Q: The target is the cytosolic iron-sulfur protein assembly protein CIAO1 homolog from Pentapetalae, possibly a single domain of it: MENSDCEAQFAEGNIELKELQTLEGHTDRVWSVAWKPGSAAAPPTLSSCSGDKTIRIWQMNPSTGLFHCKEVLDETHTRTVRSCAWSPNGEFLATASFDATTAIWKQVGDEYEVVTTLEVLCY

The starting binder is an antibody Fv: VH: EVQLVQSGAEVKKPGSSVKVSCKASGGPFSGASYSWVRQAPGQGLEWMGVIALFFNIANYAQKFQGRVTITADESTSTAYMELSSLRSEDTAVYYCARRNFDVSEKQSYYWGQGTLVTVSS VL: NFMLTQPHSVSESPGKTVTISCTRSSGKAEDYWGQWYQQRPGSAPTTVIYENKKRPSGVPDRFSGSIDSSSNSASLTISGLKTEDEADYYCQSFDDNSGQEVFGGGTKLTVL

In silico complex, binder last:
Amino acid sequence: MENSDCEAQFAEGNIELKELQTLEGHTDRVWSVAWKPGSAAAPPTLSSCSGDKTIRIWQMNPSTGLFHCKEVLDETHTRTVRSCAWSPNGEFLATASFDATTAIWKQVGDEYEVVTTLEVLCY
Amino acid sequence: EVQLVQSGAEVKKPGSSVKVSCKASGGPFSGASYSWVRQAPGQGLEWMGVIALFFNIANYAQKFQGRVTITADESTSTAYMELSSLRSEDTAVYYCARRNFDVSEKQSYYWGQGTLVTVSS
Amino acid sequence: NFMLTQPHSVSESPGKTVTISCTRSSGKAEDYWGQWYQQRPGSAPTTVIYENKKRPSGVPDRFSGSIDSSSNSASLTISGLKTEDEADYYCQSFDDNSGQEVFGGGTKLTVL
Repeated sequence: MENSDCEAQFAEGNIELKELQTLEGHTDRVWSVAWKPGSAAAPPTLSSCSGDKTIRIWQMNPSTGLFHCKEVLDETHTRTVRSCAWSPNGEFLATASFDATTAIWKQVGDEYEVVTTLEVLCY
Repeated sequence: EVQLVQSGAEVKKPGSSVKVSCKASGGPFSGASYSWVRQAPGQGLEWMGVIALFFNIANYAQKFQGRVTITADESTSTAYMELSSLRSEDTAVYYCARRNFDVSEKQSYYWGQGTLVTVSS
Repeated sequence: NFMLTQPHSVSESPGKTVTISCTRSSGKAEDYWGQWYQQRPGSAPTTVIYENKKRPSGVPDRFSGSIDSSSNSASLTISGLKTEDEADYYCQSFDDNSGQEVFGGGTKLTVL
């Protein structure tokens, strides 16, 4: 099983970076990661997108300080997901793929649902 | 090594509130979670909630949502648990427990000595 | 949410081996599954196993932890039982989706 390469959480130290965790689950190259913007009261949340055609949503467990895969966003993109970005308030996630689409996802309860798909003419 | 010292025993009347303190010493206060767990006489351990420091995020057991507030004061290295609207069934020993987030260090829970809260008329 | 089920009590003779089970009702164990606490009468709990099988300093190597993913269970094994091991033992797990910490009901170990 191939592992995710996303490792940094707190790059603000004056002295040195320390690895906290390796996030494992993706089976191909991870192209992009993005922190979900959100309220100070919400657990830190991160998205990752990959050549395995999925996006993974990772959330910190406050008890342990460790991130776990909360959801795998699959069955939408048919090719590498090259980029992911959150809306400024964190309500939406955009995912761009080599399948010439960008999917817009919204969280509904504990799951993410595609609310629209945009055609992207990329050359 | 971090040590946790809790405030002393309290006797409270029904309907009042209690605030238990948990002072950390012998190590960094932040970069850790502080969980609150209670144990009624003759009963098992019951989780109440946690505060994750550095992020300052609290999460509560559903049973206690709305009655419990967990806070921390960085300047005094002290975590707090406040339980409101006390009932006789809230009589218990209240423990704090700390877990370090740094994976390069021992991440076992360290437990405070416990604080007996007795709720009686 | 899930529940953790432990036997109410176990007993065994000094020098023997005992295993205390902790079965999770739903979901899958994660890396921090299998926390174990010992509580002697009148005392605060102390950690004997964390992160499935790790021992804190001062915990004898006769205490060991294991996970069986196929049965979604954890076990605490105490070999070479001593009378001082007589205590209540609690397992704990974390529910990453809800952020809840879940304790088992506890097991009273009697050393006869």

Where do they meet?

A: All structures and outcomes here come from computation, not measurement. Binder residues are labelled HC or LC, for heavy or light chain, and numbered sequentially along each chain; unlabelled residues are the target's. The site centers on the target's P62, S63 and T64 loop and its flanking strands, from Q59 to H68. Loop residues K18, L20, P43 and P44 complete it.

Q: The opening round is HC F101→V, in CDR-H3, where the phenylalanine rests against T64 and G65. Should the variant bind worse than the start, our first baseline?

A: Yes, it is predicted to bind far worse. No reliable bound arrangement emerges. Glycine leaves its backbone exposed, and a broad ring probably covers that surface in a way short, branched valine cannot.

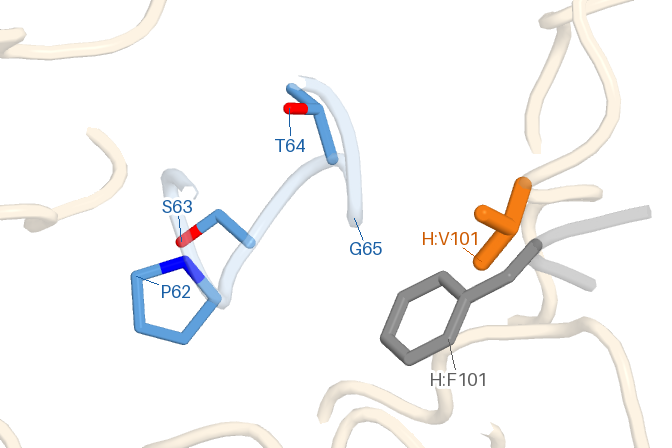
HC F101→V beside target T64 and G65, with the old side chain gray, the new one orange and target residues blue. Throughout, dashed lines are the polar contacts of just the one model drawn; some don't hold up in repeat predictions, and the text doesn't count them.

Q: How does LC Y32→Q alter the interaction? This CDR-L1 tyrosine has no consistent target contact.

A: The predicted interaction is about the same. Glutamine finds no lasting partner either, so the position seems to contribute little. The baseline stays.

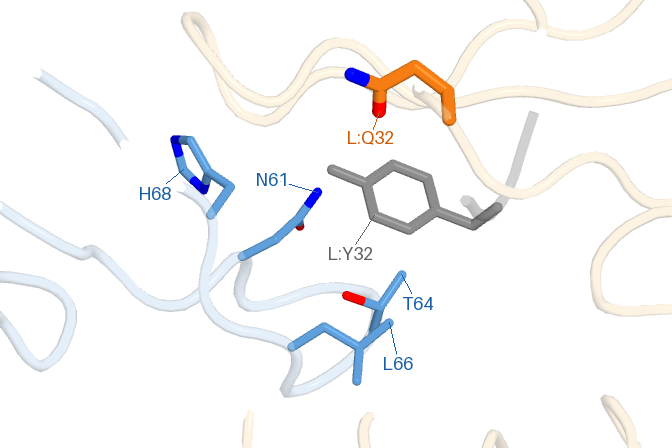
LC Y32→Q, shown with target N61, T64, L66 and H68.

Q: HC F55 in CDR-H2 lies against P44 and M60, and LC F94 in CDR-L3 against S63 and T64. Which way does HC F55→L/LC F94→Y shift affinity?

A: Sharply downward in the prediction, with no dependable placement on the target. Leucine may cover the hydrophobic patch less well, or tyrosine's hydroxyl may fit poorly beside the loop. This round cannot separate the two.

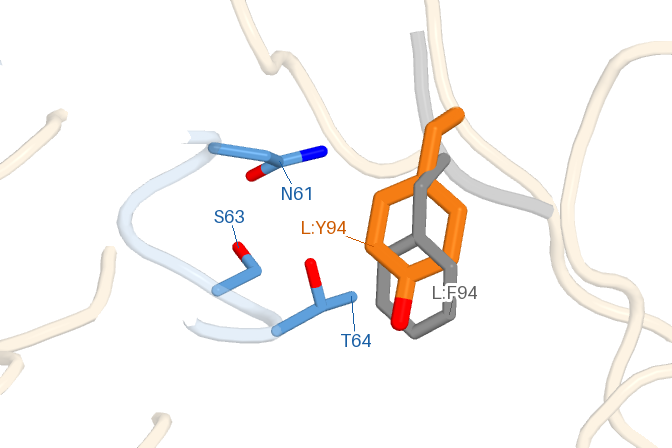
LC F94→Y near target N61, S63 and T64, with the variant laid onto the earlier design's pose.

Q: HC S33, in CDR-H1, touches S63 and hydrogen-bonds to its backbone. What does HC S33→T do to binding?

A: It severely erodes predicted binding, and the complex is too uncertain to read contacts from. Threonine keeps the hydroxyl, so its extra methyl group is the likely problem this close to the loop.

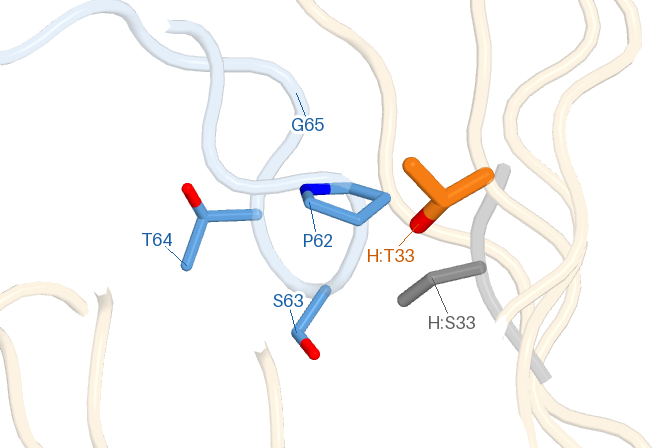
HC S33→T beside target P62, S63 and T64.

Q: LC D96, in CDR-L3, hydrogen-bonds to N61, leans on H68 and bonds to it through its own backbone. Does LC D96→N leave binding unchanged?

A: No, predicted binding goes up, and LC N96 joins the baseline. It makes the same contacts, while HC D102 loses its packing against K18, so contacts do not explain the gain. Perhaps a neutral amide is easier to bury here than a charged carboxylate.

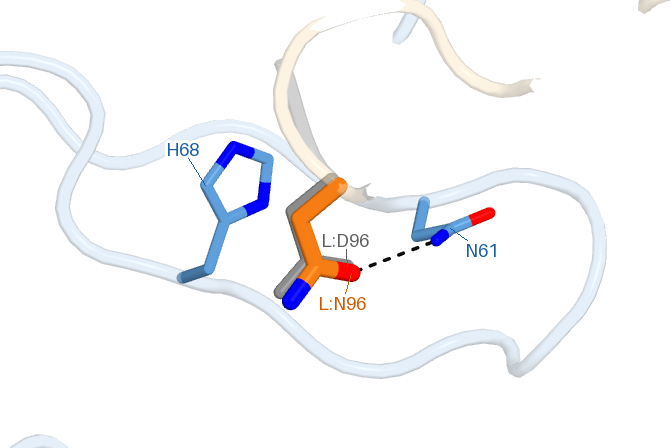
LC D96→N with target N61 and H68.

Q: HC A52, in CDR-H2, sits against P62. After HC A52→N, does binding go down?

A: Yes, it is predicted to fall steeply, and no trustworthy pose is found. In these surroundings, a larger, polar side chain may be hard to fit where a methyl group met the proline ring.

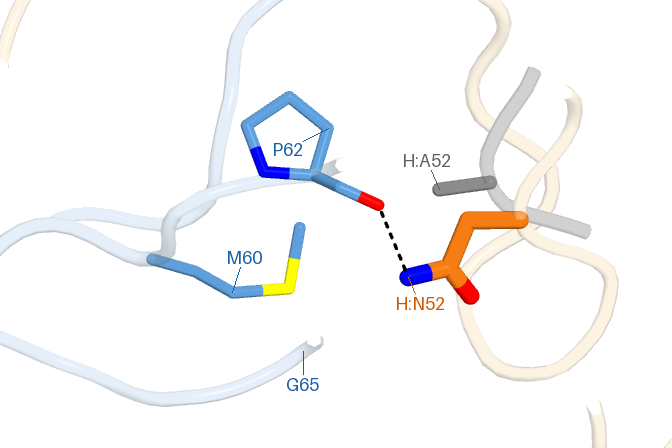
HC A52→N with target M60, P62 and G65.

Q: LC G99, in CDR-L3, only grazes S63. Should LC G99→Y bind worse than the baseline?

A: No, it is expected to bind better, and it is carried forward with LC N96. The tyrosine hydrogen-bonds to Q59 and H68 and lies against both, as well as N61 and P62. It probably fills space that glycine left empty, pairing a broad ring with hydrogen bonds to the strands on either side of the loop.

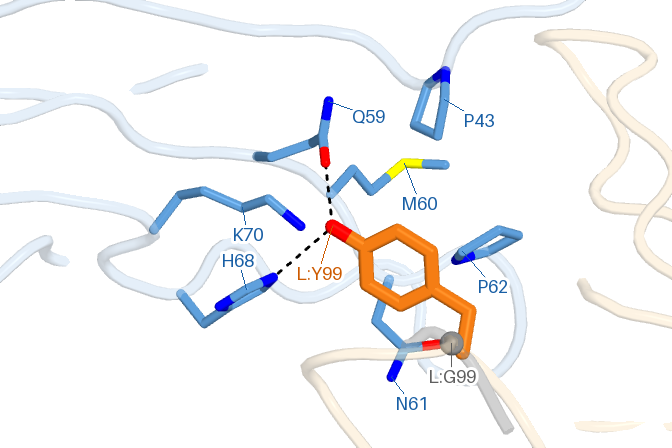
LC G99→Y among target Q59, N61, P62 and H68.

Q: HC A52→N returns on this new baseline, where the alanine still touches P62. How does it alter the interaction now?

A: The modelled interaction is greatly diminished. Asparagine touches M60 instead of P62, while HC V50 meets P62 and S63 and HC F54 reaches L20. Added contacts evidently need not mean a better fit. The amide shows no hydrogen bond to the target, which may make it costly to bury.

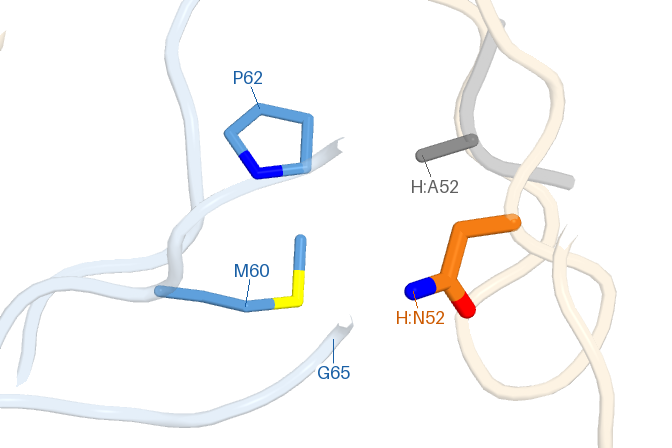
HC A52→N near target M60, P62 and G65.

Q: In CDR-H3, HC R99 touches T64 and hydrogen-bonds to its backbone, and HC D102 forms a salt bridge with K18. Where does HC R99→S/HC D102→W move affinity?

A: Downward; predicted affinity drops. Serine only brushes S63 and T64, tryptophan lies on K18 and L20, and the binder shifts. New contacts appear, including a backbone bond from HC V103 to E19, but HC A52 leaves P62, HC F55 leaves P44 and LC F94 leaves S63. The gains probably do not repay two lost polar links, though neither substitution can be singled out.

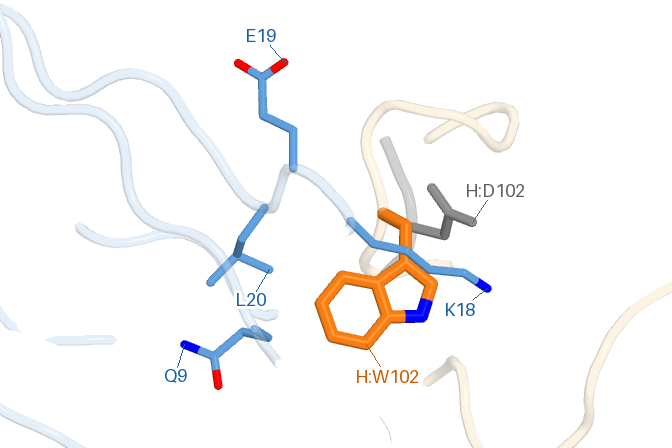
HC D102→W beside target K18, E19 and L20.

Q: And how does HC R99→Y alone, replacing that arginine at T64, change binding?

A: It erodes computed binding badly, leaving no convincing complex. A rigid ring probably cannot reproduce the long, flexible reach that lets arginine donate a hydrogen bond to the loop's backbone.

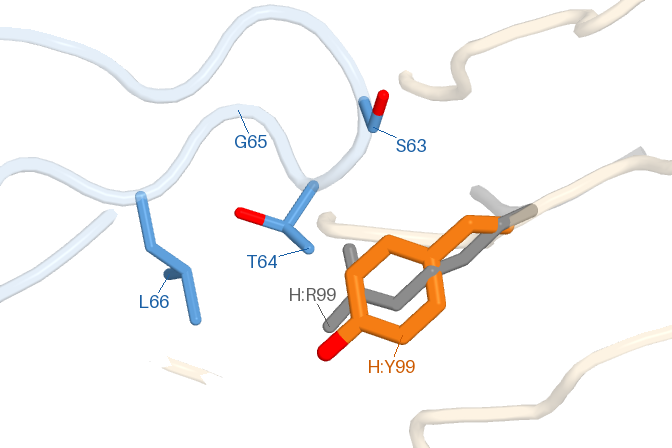
HC R99→Y with target S63, T64, G65 and L66.

Q: In CDR-L3, LC D95 skims N61, while LC E101 touches and hydrogen-bonds to S63. Does LC D95→H/LC E101→Y leave binding unchanged?

A: No, predicted binding goes far down, and the binder's placement becomes uncertain. Losing the glutamate's bond to S63 is a plausible cause, but two acids become rings at once, and either could be responsible.

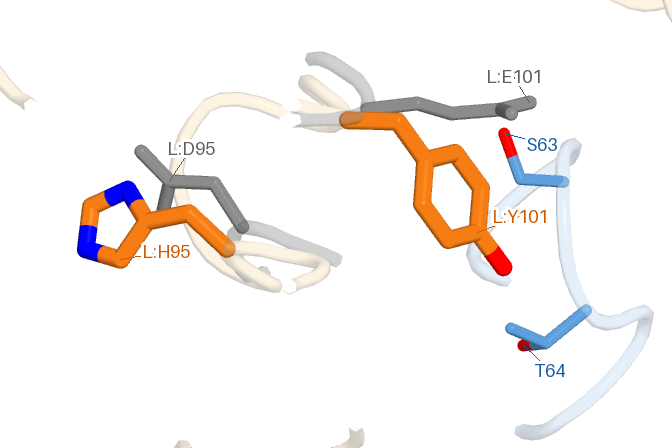
LC D95→H/LC E101→Y near target S63 and T64, with the variant laid onto the earlier design's pose.

Q: LC W33, in CDR-L1, covers T64 and L66. Does binding fall after LC W33→Y?

A: No, it stays about level in the prediction. Tyrosine covers the same two residues, suggesting that a single ring is enough. The baseline keeps tryptophan.

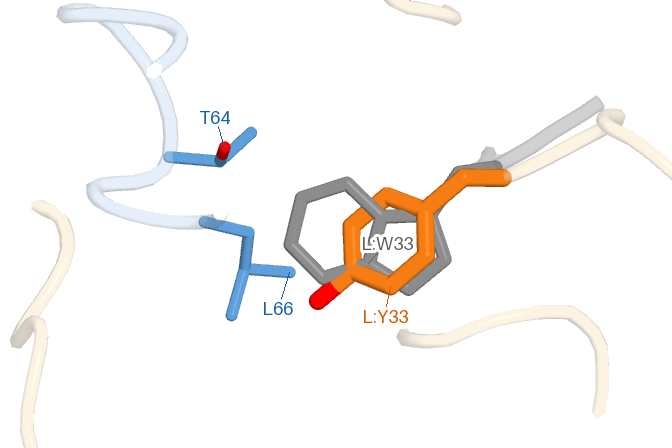
LC W33→Y beside target T64 and L66.

Q: HC V103→L/LC W33→F changes that tryptophan along with a CDR-H3 valine that touches L20. Should this bind worse than the baseline?

A: No, predicted binding is about the same, and neither substitution is kept. Phenylalanine still covers T64 and L66, so the ring appears not to need a polar group. Leucine touches L66 instead of L20, perhaps an even trade of hydrophobic contacts.

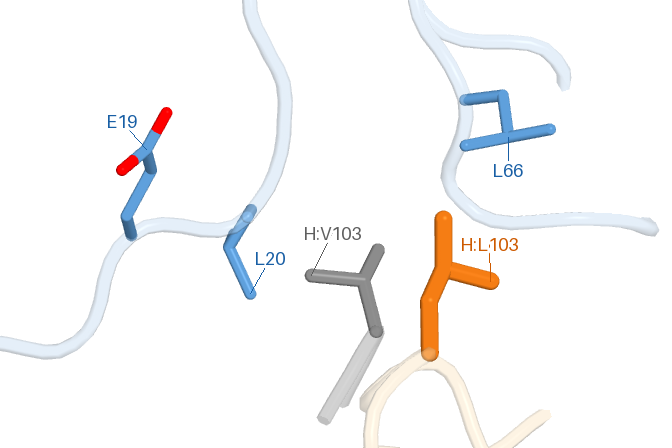
HC V103→L with target E19, L20 and L66.

Q: HC S33→T comes up again, now with LC N96 and LC Y99 present and the serine still bonded to the S63 backbone. What happens to the interaction?

A: It is predicted to be much diminished. Threonine keeps that bond and touches both S63 and T64, while HC V50 and HC N59 meet P62 and HC F55 meets F67. These contacts do not explain the loss. The added methyl may subtly disturb how the loop sits.

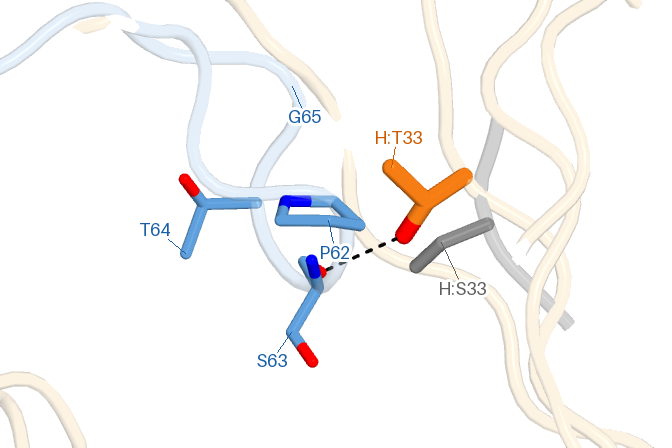
HC S33→T near target P62, S63, T64 and G65.

Q: Which direction does affinity take with LC W33→N/LC F94→Q? The first ring covers T64 and L66, the second S63 and T64.

A: Downward, by the prediction. LC N33 has no consistent contact, while LC Q94 hydrogen-bonds to N61 and S63. HC V50 and HC I57 gain contacts, but LC N96 loses its bond to N61, and HC S33 and HC V103 lose packing on S63 and L20, respectively. Removing two rings may cost more than the new bonds return; each substitution's share is unknown.

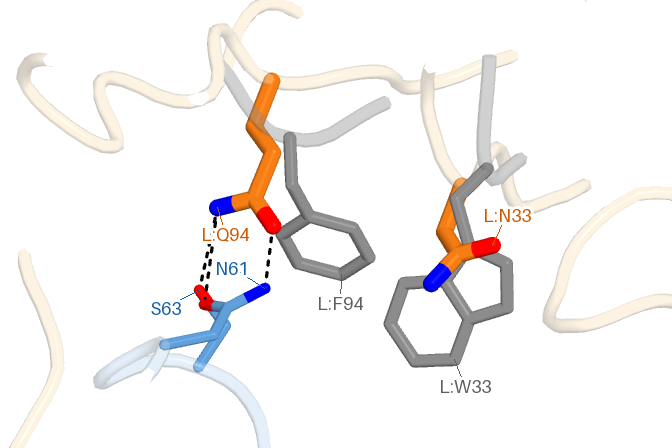
LC W33→N/LC F94→Q near target N61 and S63, with the old binder laid onto the new pose.

Q: HC A52 rests on P62, and LC F94 on S63 and T64. How does HC A52→N/LC F94→D change binding?

A: It boosts predicted binding, and both substitutions enter the baseline. HC N52 touches M60 and P62 and now hydrogen-bonds to the P62 backbone, while LC D94 touches T64. HC Q107 bonds to the T64 backbone, HC V50 meets S63 and HC F54 meets L20, though HC S33 and HC R99 lose their packing on the loop.

Since HC A52→N alone fared far worse on the same baseline, its effect depends on LC position 94. The smaller aspartate may let the loop settle where the amide finds a partner. LC F94→D is not tested alone, so whether the asparagine itself helps is unknown.

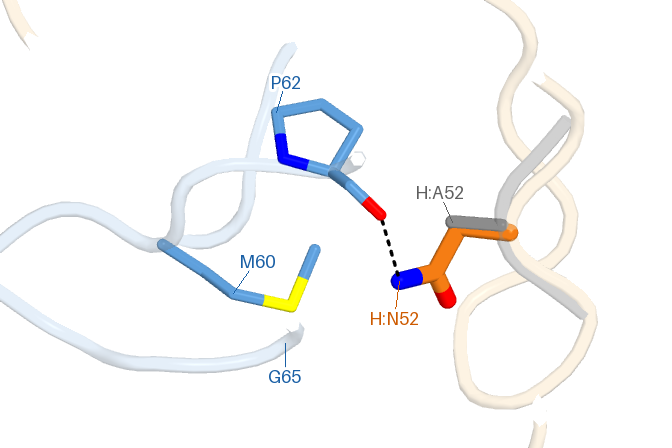
HC A52→N beside target M60, P62 and G65.

Q: HC N52 now holds M60 and P62, and the backbone of LC D95 hydrogen-bonds to N61. Does HC N52→D/LC D95→L leave binding unchanged?

A: No, expected binding falls a long way, with no credible pose. Aspartate cannot donate a hydrogen bond to a backbone carbonyl as asparagine can, and leucine might reshape CDR-L3. Either could account for the drop.

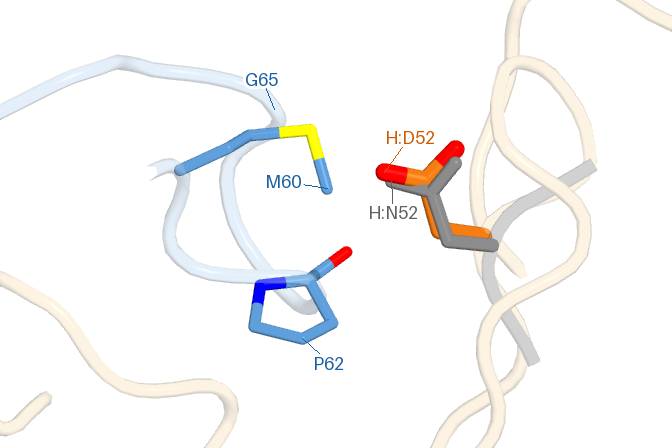
HC N52→D near target M60, P62 and G65, with the variant laid onto the earlier design's pose.

Q: Which design is best overall?

A: The one carrying HC A52→N/LC F94→D/LC D96→N/LC G99→Y: VH: EVQLVQSGAEVKKPGSSVKVSCKASGGPFSGASYSWVRQAPGQGLEWMGVINLFFNIANYAQKFQGRVTITADESTSTAYMELSSLRSEDTAVYYCARRNFDVSEKQSYYWGQGTLVTVSS VL: NFMLTQPHSVSESPGKTVTISCTRSSGKAEDYWGQWYQQRPGSAPTTVIYENKKRPSGVPDRFSGSIDSSSNSASLTISGLKTEDEADYYCQSDDNNSYQEVFGGGTKLTVL

It is predicted to bind far better than the start, with moderate confidence in the modelled interface.

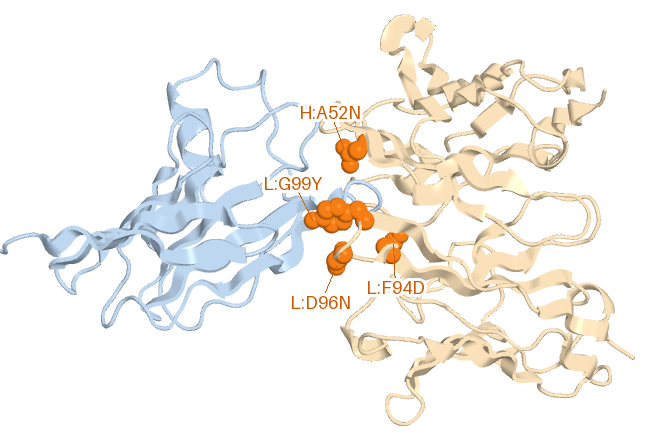
The whole final complex, with the target pale blue, the binder pale orange and side chains that differ from the start as orange spheres.

Q: What does this target want from a binder?

A: The predictions favor surrounding the P62 to T64 loop with well-placed hydrogen bonds and laying rings on nearby surfaces. The clearest individual gains are a neutral amide at LC 96, facing N61 and H68, and tyrosine at LC 99, spanning Q59 and H68. At the loop, they favor small serine at HC 33, arginine at HC 99, phenylalanine at HC 101, and HC N52 together with LC D94. HC F55 on P44 and M60 and LC E101 on S63 look worth keeping, though they are changed only in pairs. LC 33 accepts any of the three aromatics tried, and LC 32 tolerates glutamine.

They disfavor threonine at HC 33, valine at HC 101, tyrosine at HC 99 and asparagine at HC 52 while LC F94 remains. Paired substitutions also suggest caution about an acid at HC 52, replacing LC D95, or making both LC 33 and LC 94 polar.